Student: The target is an ACT domain-containing protein from Clostridium: MYKTISAKVEHGIDALVRVTNTLRRKEFKIKGLVMTEVEIDGYSDLRITIEEYSNLGIEQAMMQLRKIINVYEIEEVKVEIAAPQVMI

The starting binder is an antibody Fv: VH: EVQLQQSGAELVRPGASVKLSCKASGYTFTEYFMHWVKQTPVHGLEWIGAIVPAVNVIVYNQKFKGKATLTADISSTTAYMELRSLTSEDSAVYFCISSNSEVLSDYWGQGTTLTVSS VL: DIVMTQSPSSLAVSAGEKVTLSCKSSQSLLGPKSKINGLAWYQQKPGLSPTLLIYWASNRASGVPDRFTGSGSGTDFTLTITSVQAEDLAVYYCKQSRSGYTFGGGTKLEIK

Predicted complex (target, then binder):
């Protein structure tokens, strides 16, 4: 099951190395990563998609990211459930 | 012993493209970012961008978007930079840099001289 | 974009003298959450690739002599070299890492 984390980072390029290595060393499976520089506010938006397996789920991944001092506003991106189809 | 071996000097014509390579050894390629930097006498050092080989994520300096394309091949531990639509302003020494901010280390290649001349 | 301004552009000193190099940024390099100044200093000796001297404004990289001292915060940063030696002949660059990477224009240090 794929799950996506959203976070904000200071010093984005340097933080990206720490984020990816932290998750990889803890054996999380990173399936996608997007970082967008937000120059006006001086932070980067970071989106990380992981594949959950065994006991390595999104809650554990978010817990690891919370240990990194310049990573903040860490949230799970919830997939919106589509509206029910209209029955004919 | 970390080693970044860059491809040899290039002499190319305006309008052409060139692909520079950077072969890494002596460290875990997927734990480091590969950066590229341009050096000229007039502008000094300019950061072009970085690639995260482990997840194939690329961050560009806006100035170099559309000029540079970064790629990496994990199996050969080699990073590449392609420069397109070359002009004399692209003549420079280009460095690859392997860095990991967790261990606060930078390893620089020897540089590749690119000369764009008619 | 964050502009990095270094001064002086060049200087020449005698061995044993103290030198102070300035680096100023157009925006604060201090991350308000981390309290880290995203500033590094690099040394490039003639004909060689740059090497890291100082990270996070004031931390010496491994193997860097203690005569190299980084200081400052926010927008104003200084590299101080006490008792300059002949092998310190180089161009010194600052680099910001607060948002992307930007280098200063460099300071050329010559030894008389």
């Amino acid at each position: 099951m794929y799950k996506t984390i959203s976070a904000k980072v200071e010093h984005g390029i340097d933080a990206l190395v720490r984020v990816t290595n932290t998750l990889r060393r803890k054996e999380f499976k990173i399936k996608g990563l997007v970082m967008t520089e937000v120059e006006i506010d001086g932070y980067s938006d970071l989106r990380i998609t992981i594949e959950e397996y065994s006991n390595l789920g999104i809650e554990q991944a978010m817990m690891q990211l919370r240990k990194i001092i310049n990573v903040y506003e860490i949230e799970e991106v919830k997939v919106e459930i589509a509206a029910p189809q209209v029955m004919i | 012993e970390v080693q970044l071996q860059q491809s040899g000097a290039e002499l190319v014509r305006p309008g052409a493209s060139v692909k520079l390579s950077c072969k890494a050894s002596g460290y875990t390629f997927t734990e480091y970012f590969m950066h590229w930097v341009k050096q000229t006498p007039v502008h000094g050092l300019e950061w072009i961008g970085a690639i995260v080989p482990a997840v194939n994520v690329i961050v560009y300096n806006q100035k170099f978007k559309g000029k540079a394309t970064l790629t990496a091949d994990i199996s050969s531990t080699t990073a590449y930079m392609e420069l397109r639509s070359l002009t004399s302003e692209d003549s420079a020494v280009y460095f690859c840099i392997s860095s990991n901010s967790e261990v606060l280390s930078d390893y620089w290649g020897q540089g590749t001289t690119l000369t764009v001349s008619s | 974009d964050i502009v990095m301004t270094q001064s002086p552009s060049s200087l020449a000193v005698s061995a044993g003298e103290k030198v102070t190099l300035s680096c100023k940024s157009s925006q604060s390099l201090l991350g308000p959450k981390s309290k880290i100044n995203g500033l590094a200093w690099y040394q490039q000796k003639p004909g060689l690739s740059p090497t890291l001297l100082i990270y996070w404004a004031s931390n010496r990289a491994s193997g860097v002599p203690d005569r190299f001292t980084g200081s400052g915060s926010g927008t104003d940063f200084t590299l101080t070299i006490t008792s300059v030696q002949a092998e310190d002949l180089a161009v010194y660059y600052c680099k910001q890492s607060r948002s992307g990477y930007t280098f200063g224009g460099g300071t050329k240090l010559e030894i008389k």

Where do they meet?

Tutor: The site centers on a target helix carrying I13, D14, L16, V17, R18, N21, R24 and R25. Around it lie strand residues such as L33, M35 and E37, and loop residues including E10, H11, I30 and Y72. Numbering is sequential along each chain, not by an antibody scheme. All structures and binding effects here come from computation rather than measurement.

Student: Which way does binding move with light-chain G100->S?

Tutor: Upward: predicted binding improves. In CDR-L3, glycine grazes target I13 and E37, while serine grazes only I13. Elsewhere, heavy-chain V55 gains contact with target T20, and heavy-chain F33 loses target L16. These contacts don't clearly explain the gain, though serine may steady the loop, being less flexible than glycine. This candidate becomes the best design so far.

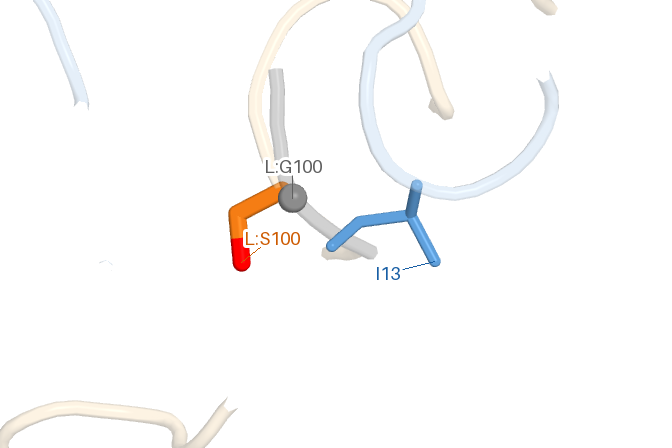
Light-chain G100->S beside target I13, with the old side chain gray, the new one orange and target residues blue. The close-ups each come from a single predicted structure, whose polar contacts are dashed; the text counts only contacts that most of the models share.

Student: How would you rate adding light-chain S34->Y?

Tutor: Harmful, the predictions say. This CDR-L1 serine hydrogen-bonds to target E10 through both backbone and side chain. Tyrosine gives up both bonds, instead bonding to the backbone of target I69 and resting against I69 and N70. The bulky ring's new contacts apparently don't repay the lost hold on E10, so serine stays.

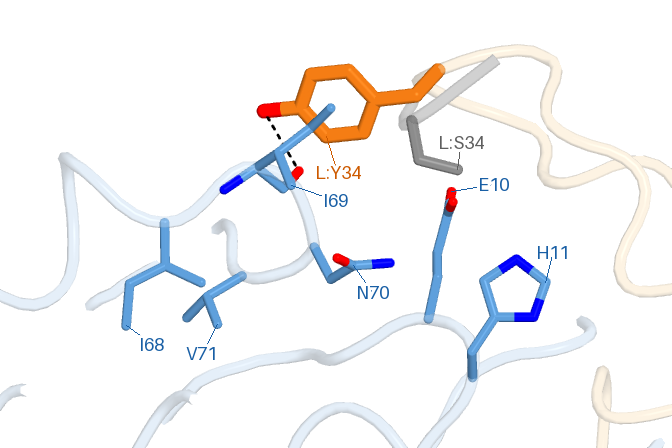
Light-chain S34->Y with target E10, H11, I69 and N70.

Student: Is heavy-chain F33->M a gain, a loss or neutral?

Tutor: A predicted gain. In the best design so far, this CDR-H1 phenylalanine lies against target I13 and V17. Methionine contacts L16 and V17, and heavy-chain V59 now reaches target L16 too. A flexible nonpolar chain plausibly fits this hydrophobic face of the helix better than a rigid ring. The edit is carried forward alongside light-chain G100->S.

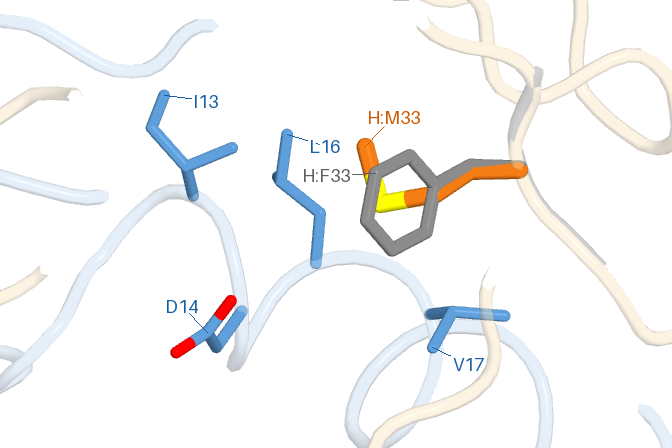
Heavy-chain F33->M with target I13, D14, L16 and V17.

Student: What is the effect of heavy-chain V59->E?

Tutor: Neutral, as modelled. The CDR-H2 valine touches target I13 and L16; glutamate keeps both and adds M35. Its carbon stem may stand in for valine, but its charge gains no partner among these nonpolar residues. Valine stays.

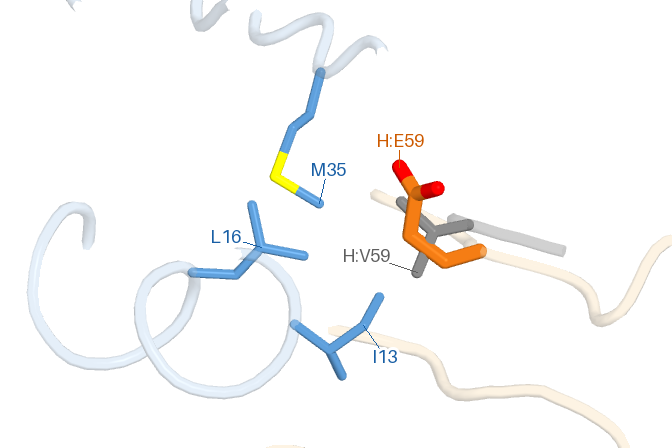
Heavy-chain V59->E with target I13, L16 and M35.

Student: Does heavy-chain S101->I shift binding either way?

Tutor: No shift is predicted. This CDR-H3 serine sits against target D14, hydrogen-bonds to its backbone, and uses its own backbone to bond to target R18. Isoleucine loses both bonds and leans on D14 and R18. Packing seems to offset the lost polar contacts, and the edit isn't kept.

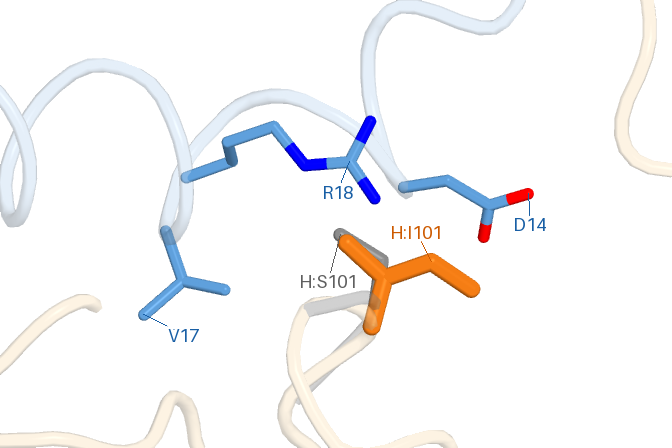
Heavy-chain S101->I with target D14, V17 and R18.

Student: How does heavy-chain V55->R rate?

Tutor: Very harmful, by prediction. In CDR-H2, valine nestles against target T20 and I30. Arginine keeps I30 and bonds to its backbone, but loses T20 and brings positive charge close to target R24 and K31. Farther off, light-chain S34 gains a backbone bond to target Y72, and light-chain K33 loses its packing against target E10. Charge repulsion and the loss of a compact fit probably drive the large drop. Valine remains.

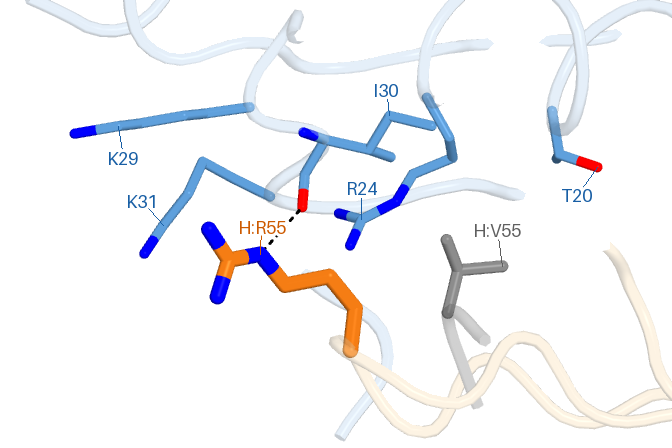
Heavy-chain V55->R with target T20, R24, I30 and K31.

Student: What label does light-chain I36->N get?

Tutor: Neutral, as computed. Both residues at this CDR-L1 position hydrogen-bond to target H11 through their backbone. That bond needs no particular side chain, which may be why going from nonpolar to polar matters little. Isoleucine stays.

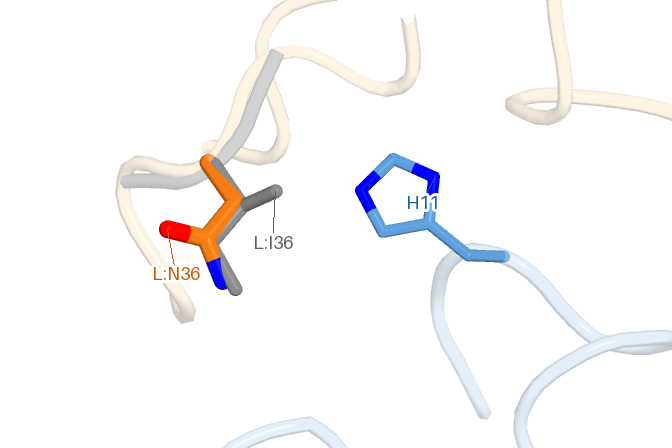
Light-chain I36->N beside target H11.

Student: A verdict on heavy-chain S101->D?

Tutor: Neutral is the prediction. Aspartate keeps serine's contact with target D14 and the backbone bond to R18, and adds a salt bridge to R18. Heavy-chain N100 also gains contact with target V17. However, the bond to D14's backbone disappears, and burying a charge has a cost, so the effects may cancel. Serine is retained.

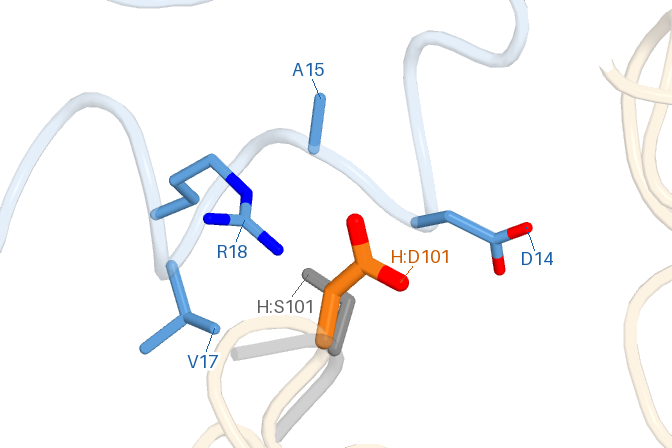
Heavy-chain S101->D with target D14, A15, V17 and R18.

Student: In which direction does light-chain K33->R take binding?

Tutor: Neither, in the predictions. This CDR-L1 lysine lies against target E10 and Y72, with a backbone bond to E10. Arginine preserves the charge, that bond and the Y72 contact, but not the packing against E10. Elsewhere, light-chain D1 is no longer close to the like charge of target E39, while light-chain S97 loses a backbone bond to target H11. It looks like an even trade, and lysine stays.

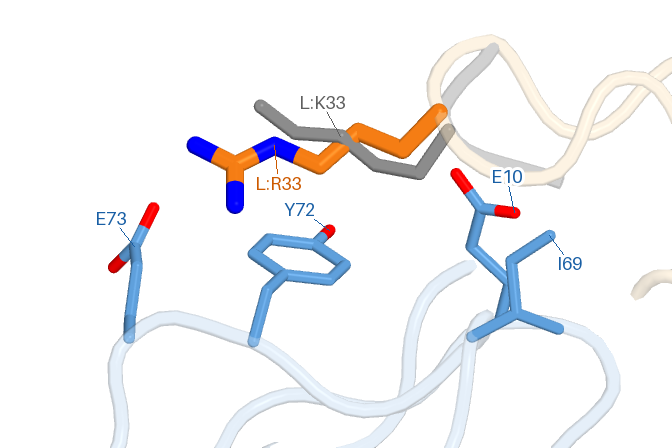
Light-chain K33->R with target E10, I69, Y72 and E73.

Student: What is your rating of heavy-chain E31->I?

Tutor: Most likely neutral for modelled binding. This CDR-H1 position bonds to target N21 through its backbone with either residue, suggesting that the side chain contributes little. Light-chain D1 again loses its close approach to target E39, with no evident benefit. The edit is set aside.

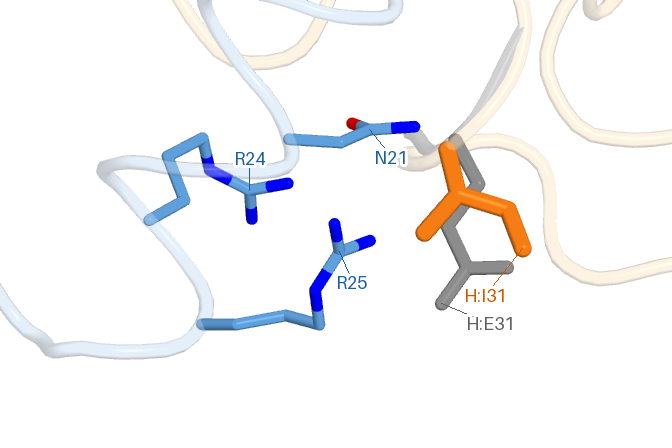
Heavy-chain E31->I with target N21, R24 and R25.

Student: Gain, loss or neutral for light-chain S99->I?

Tutor: Predicted neutral. The CDR-L3 serine hydrogen-bonds to target E37. Isoleucine has no hydroxyl and instead rests against E37, E39 and G42. Broader contact with this acidic patch appears to be worth about as much as the bond, and serine remains.

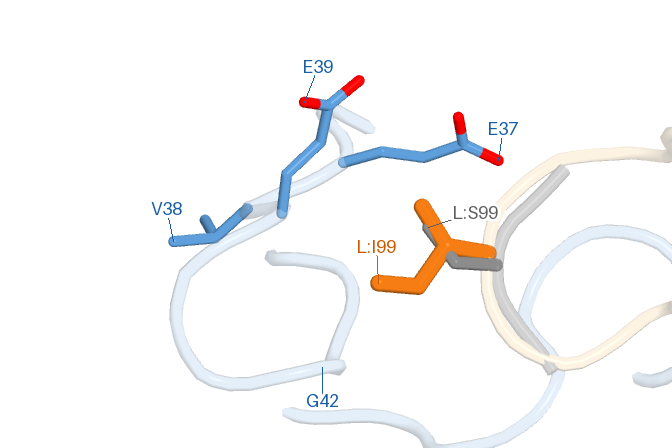
Light-chain S99->I with target E37, E39 and G42.

Student: Briefly, what does heavy-chain S101->V do to binding?

Tutor: Its computed effect is neutral. Like isoleucine, valine touches target D14 and R18 without serine's hydrogen bonds. The position seems to accept either polar bonding or branched nonpolar packing. The best design so far is unchanged.

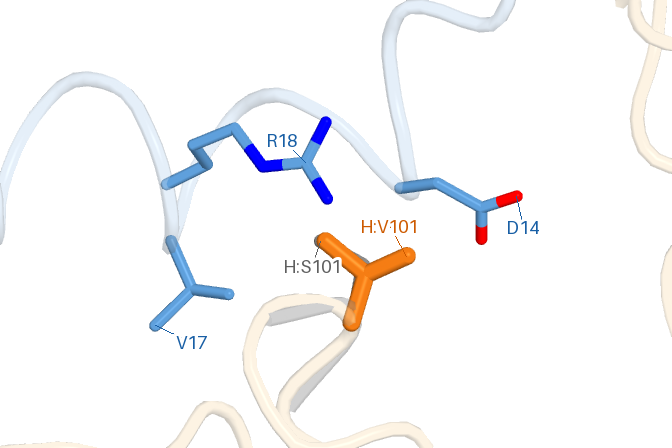
Heavy-chain S101->V with target D14, V17 and R18.

Student: Does binding go up or down with light-chain P32->Q?

Tutor: It is expected to stay level. Proline in CDR-L1 only brushes target E10, whereas glutamine makes a backbone hydrogen bond to it. Losing proline's rigidity might offset the new bond. This candidate isn't carried forward.

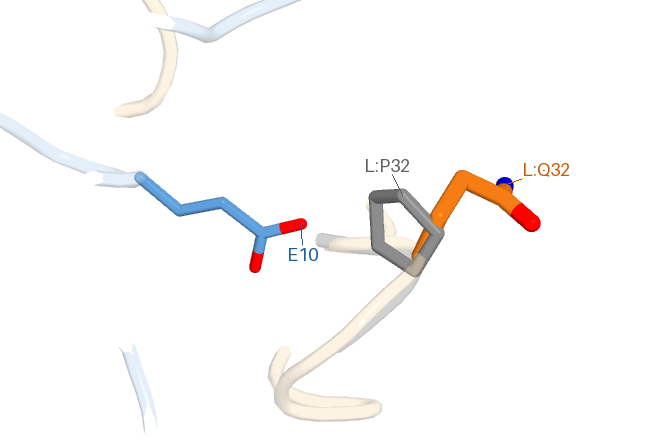
Light-chain P32->Q beside target E10.

Student: And how do you rate light-chain P32->K?

Tutor: Neutral, going by the predictions. Lysine also replaces proline's glancing touch with a backbone bond to target E10, but forms no salt bridge despite their opposite charges. Meanwhile, light-chain R98 loses its contact with target H11 and its bond to the backbone of target G42. Neither replacement suggests a net benefit from the added E10 bond, and proline stays.

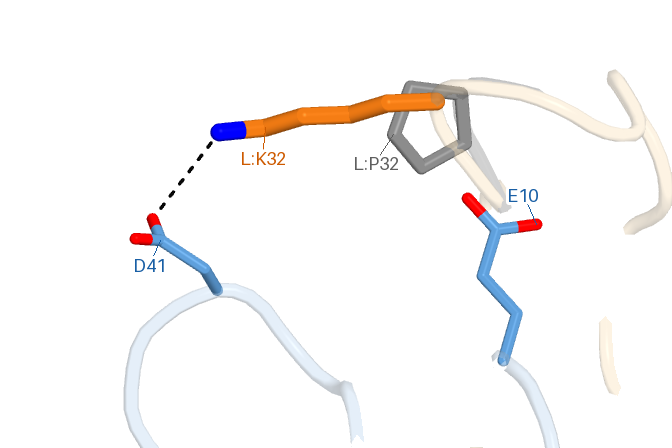
Light-chain P32->K with target E10 and D41.

Student: How would you label heavy-chain V59->I?

Tutor: Neutral for predicted binding. Valine contacts target I13 and L16, while the larger isoleucine contacts L16 and M35. Exchanging one hydrophobic neighbor for another apparently gains nothing, so valine is kept.

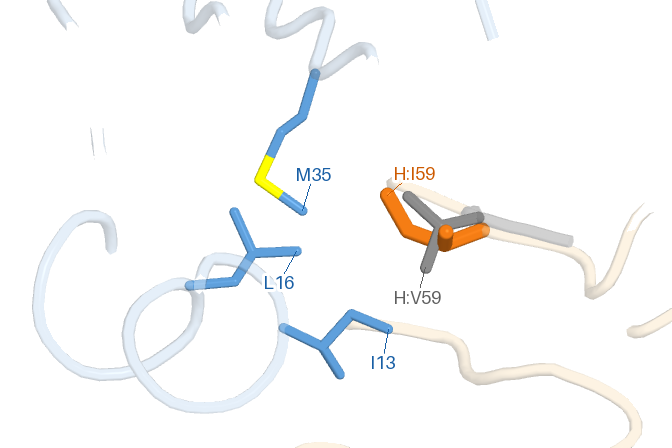
Heavy-chain V59->I with target I13, L16 and M35.

Student: Which design comes out best overall?

Tutor: The candidate combining light-chain G100->S and heavy-chain F33->M. It is predicted to bind far better than the start, and its interface is modelled with confidence: VH: EVQLQQSGAELVRPGASVKLSCKASGYTFTEYMMHWVKQTPVHGLEWIGAIVPAVNVIVYNQKFKGKATLTADISSTTAYMELRSLTSEDSAVYFCISSNSEVLSDYWGQGTTLTVSS VL: DIVMTQSPSSLAVSAGEKVTLSCKSSQSLLGPKSKINGLAWYQQKPGLSPTLLIYWASNRASGVPDRFTGSGSGTDFTLTITSVQAEDLAVYYCKQSRSSYTFGGGTKLEIK

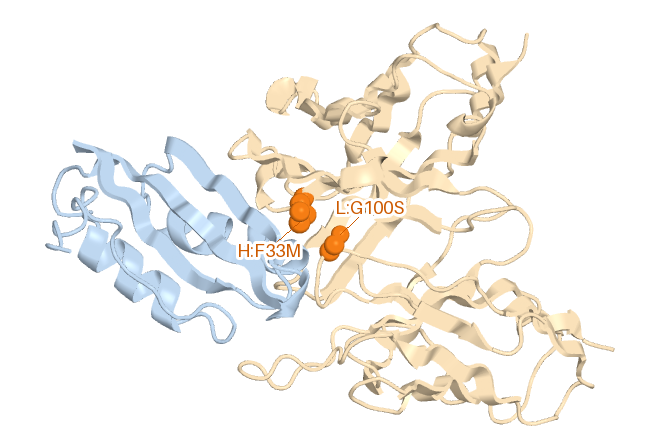
The whole final complex, with the target pale blue, the binder pale orange and side chains that differ from the start as orange spheres.

Student: So what does this target want from a binder?

Tutor: The predictions favor nonpolar side chains over its hydrophobic surface: flexible heavy-chain M33 against target L16 and V17, and compact heavy-chain V55 against target T20 and I30. Heavy-chain W47, V57 and V59 extend that cover to target I13 and L33. They also favor serine over glycine at light-chain 100, and a small hydrogen-bonding residue at light-chain 34 for target E10.

Other modelled polar contacts include light-chain S97 and Y101 with target D14, and heavy-chain E102 with target N21 and R25, though no edit tests those positions. Heavy-chain 31, 59 and 101 and light-chain 32, 33, 36 and 99 tolerate the replacements tried without improving, so an extra bond alone promises little. The predictions argue against a bulky ring at light-chain 34 and, most strongly, against a long, positively charged side chain at heavy-chain 55, beside target R24 and K31.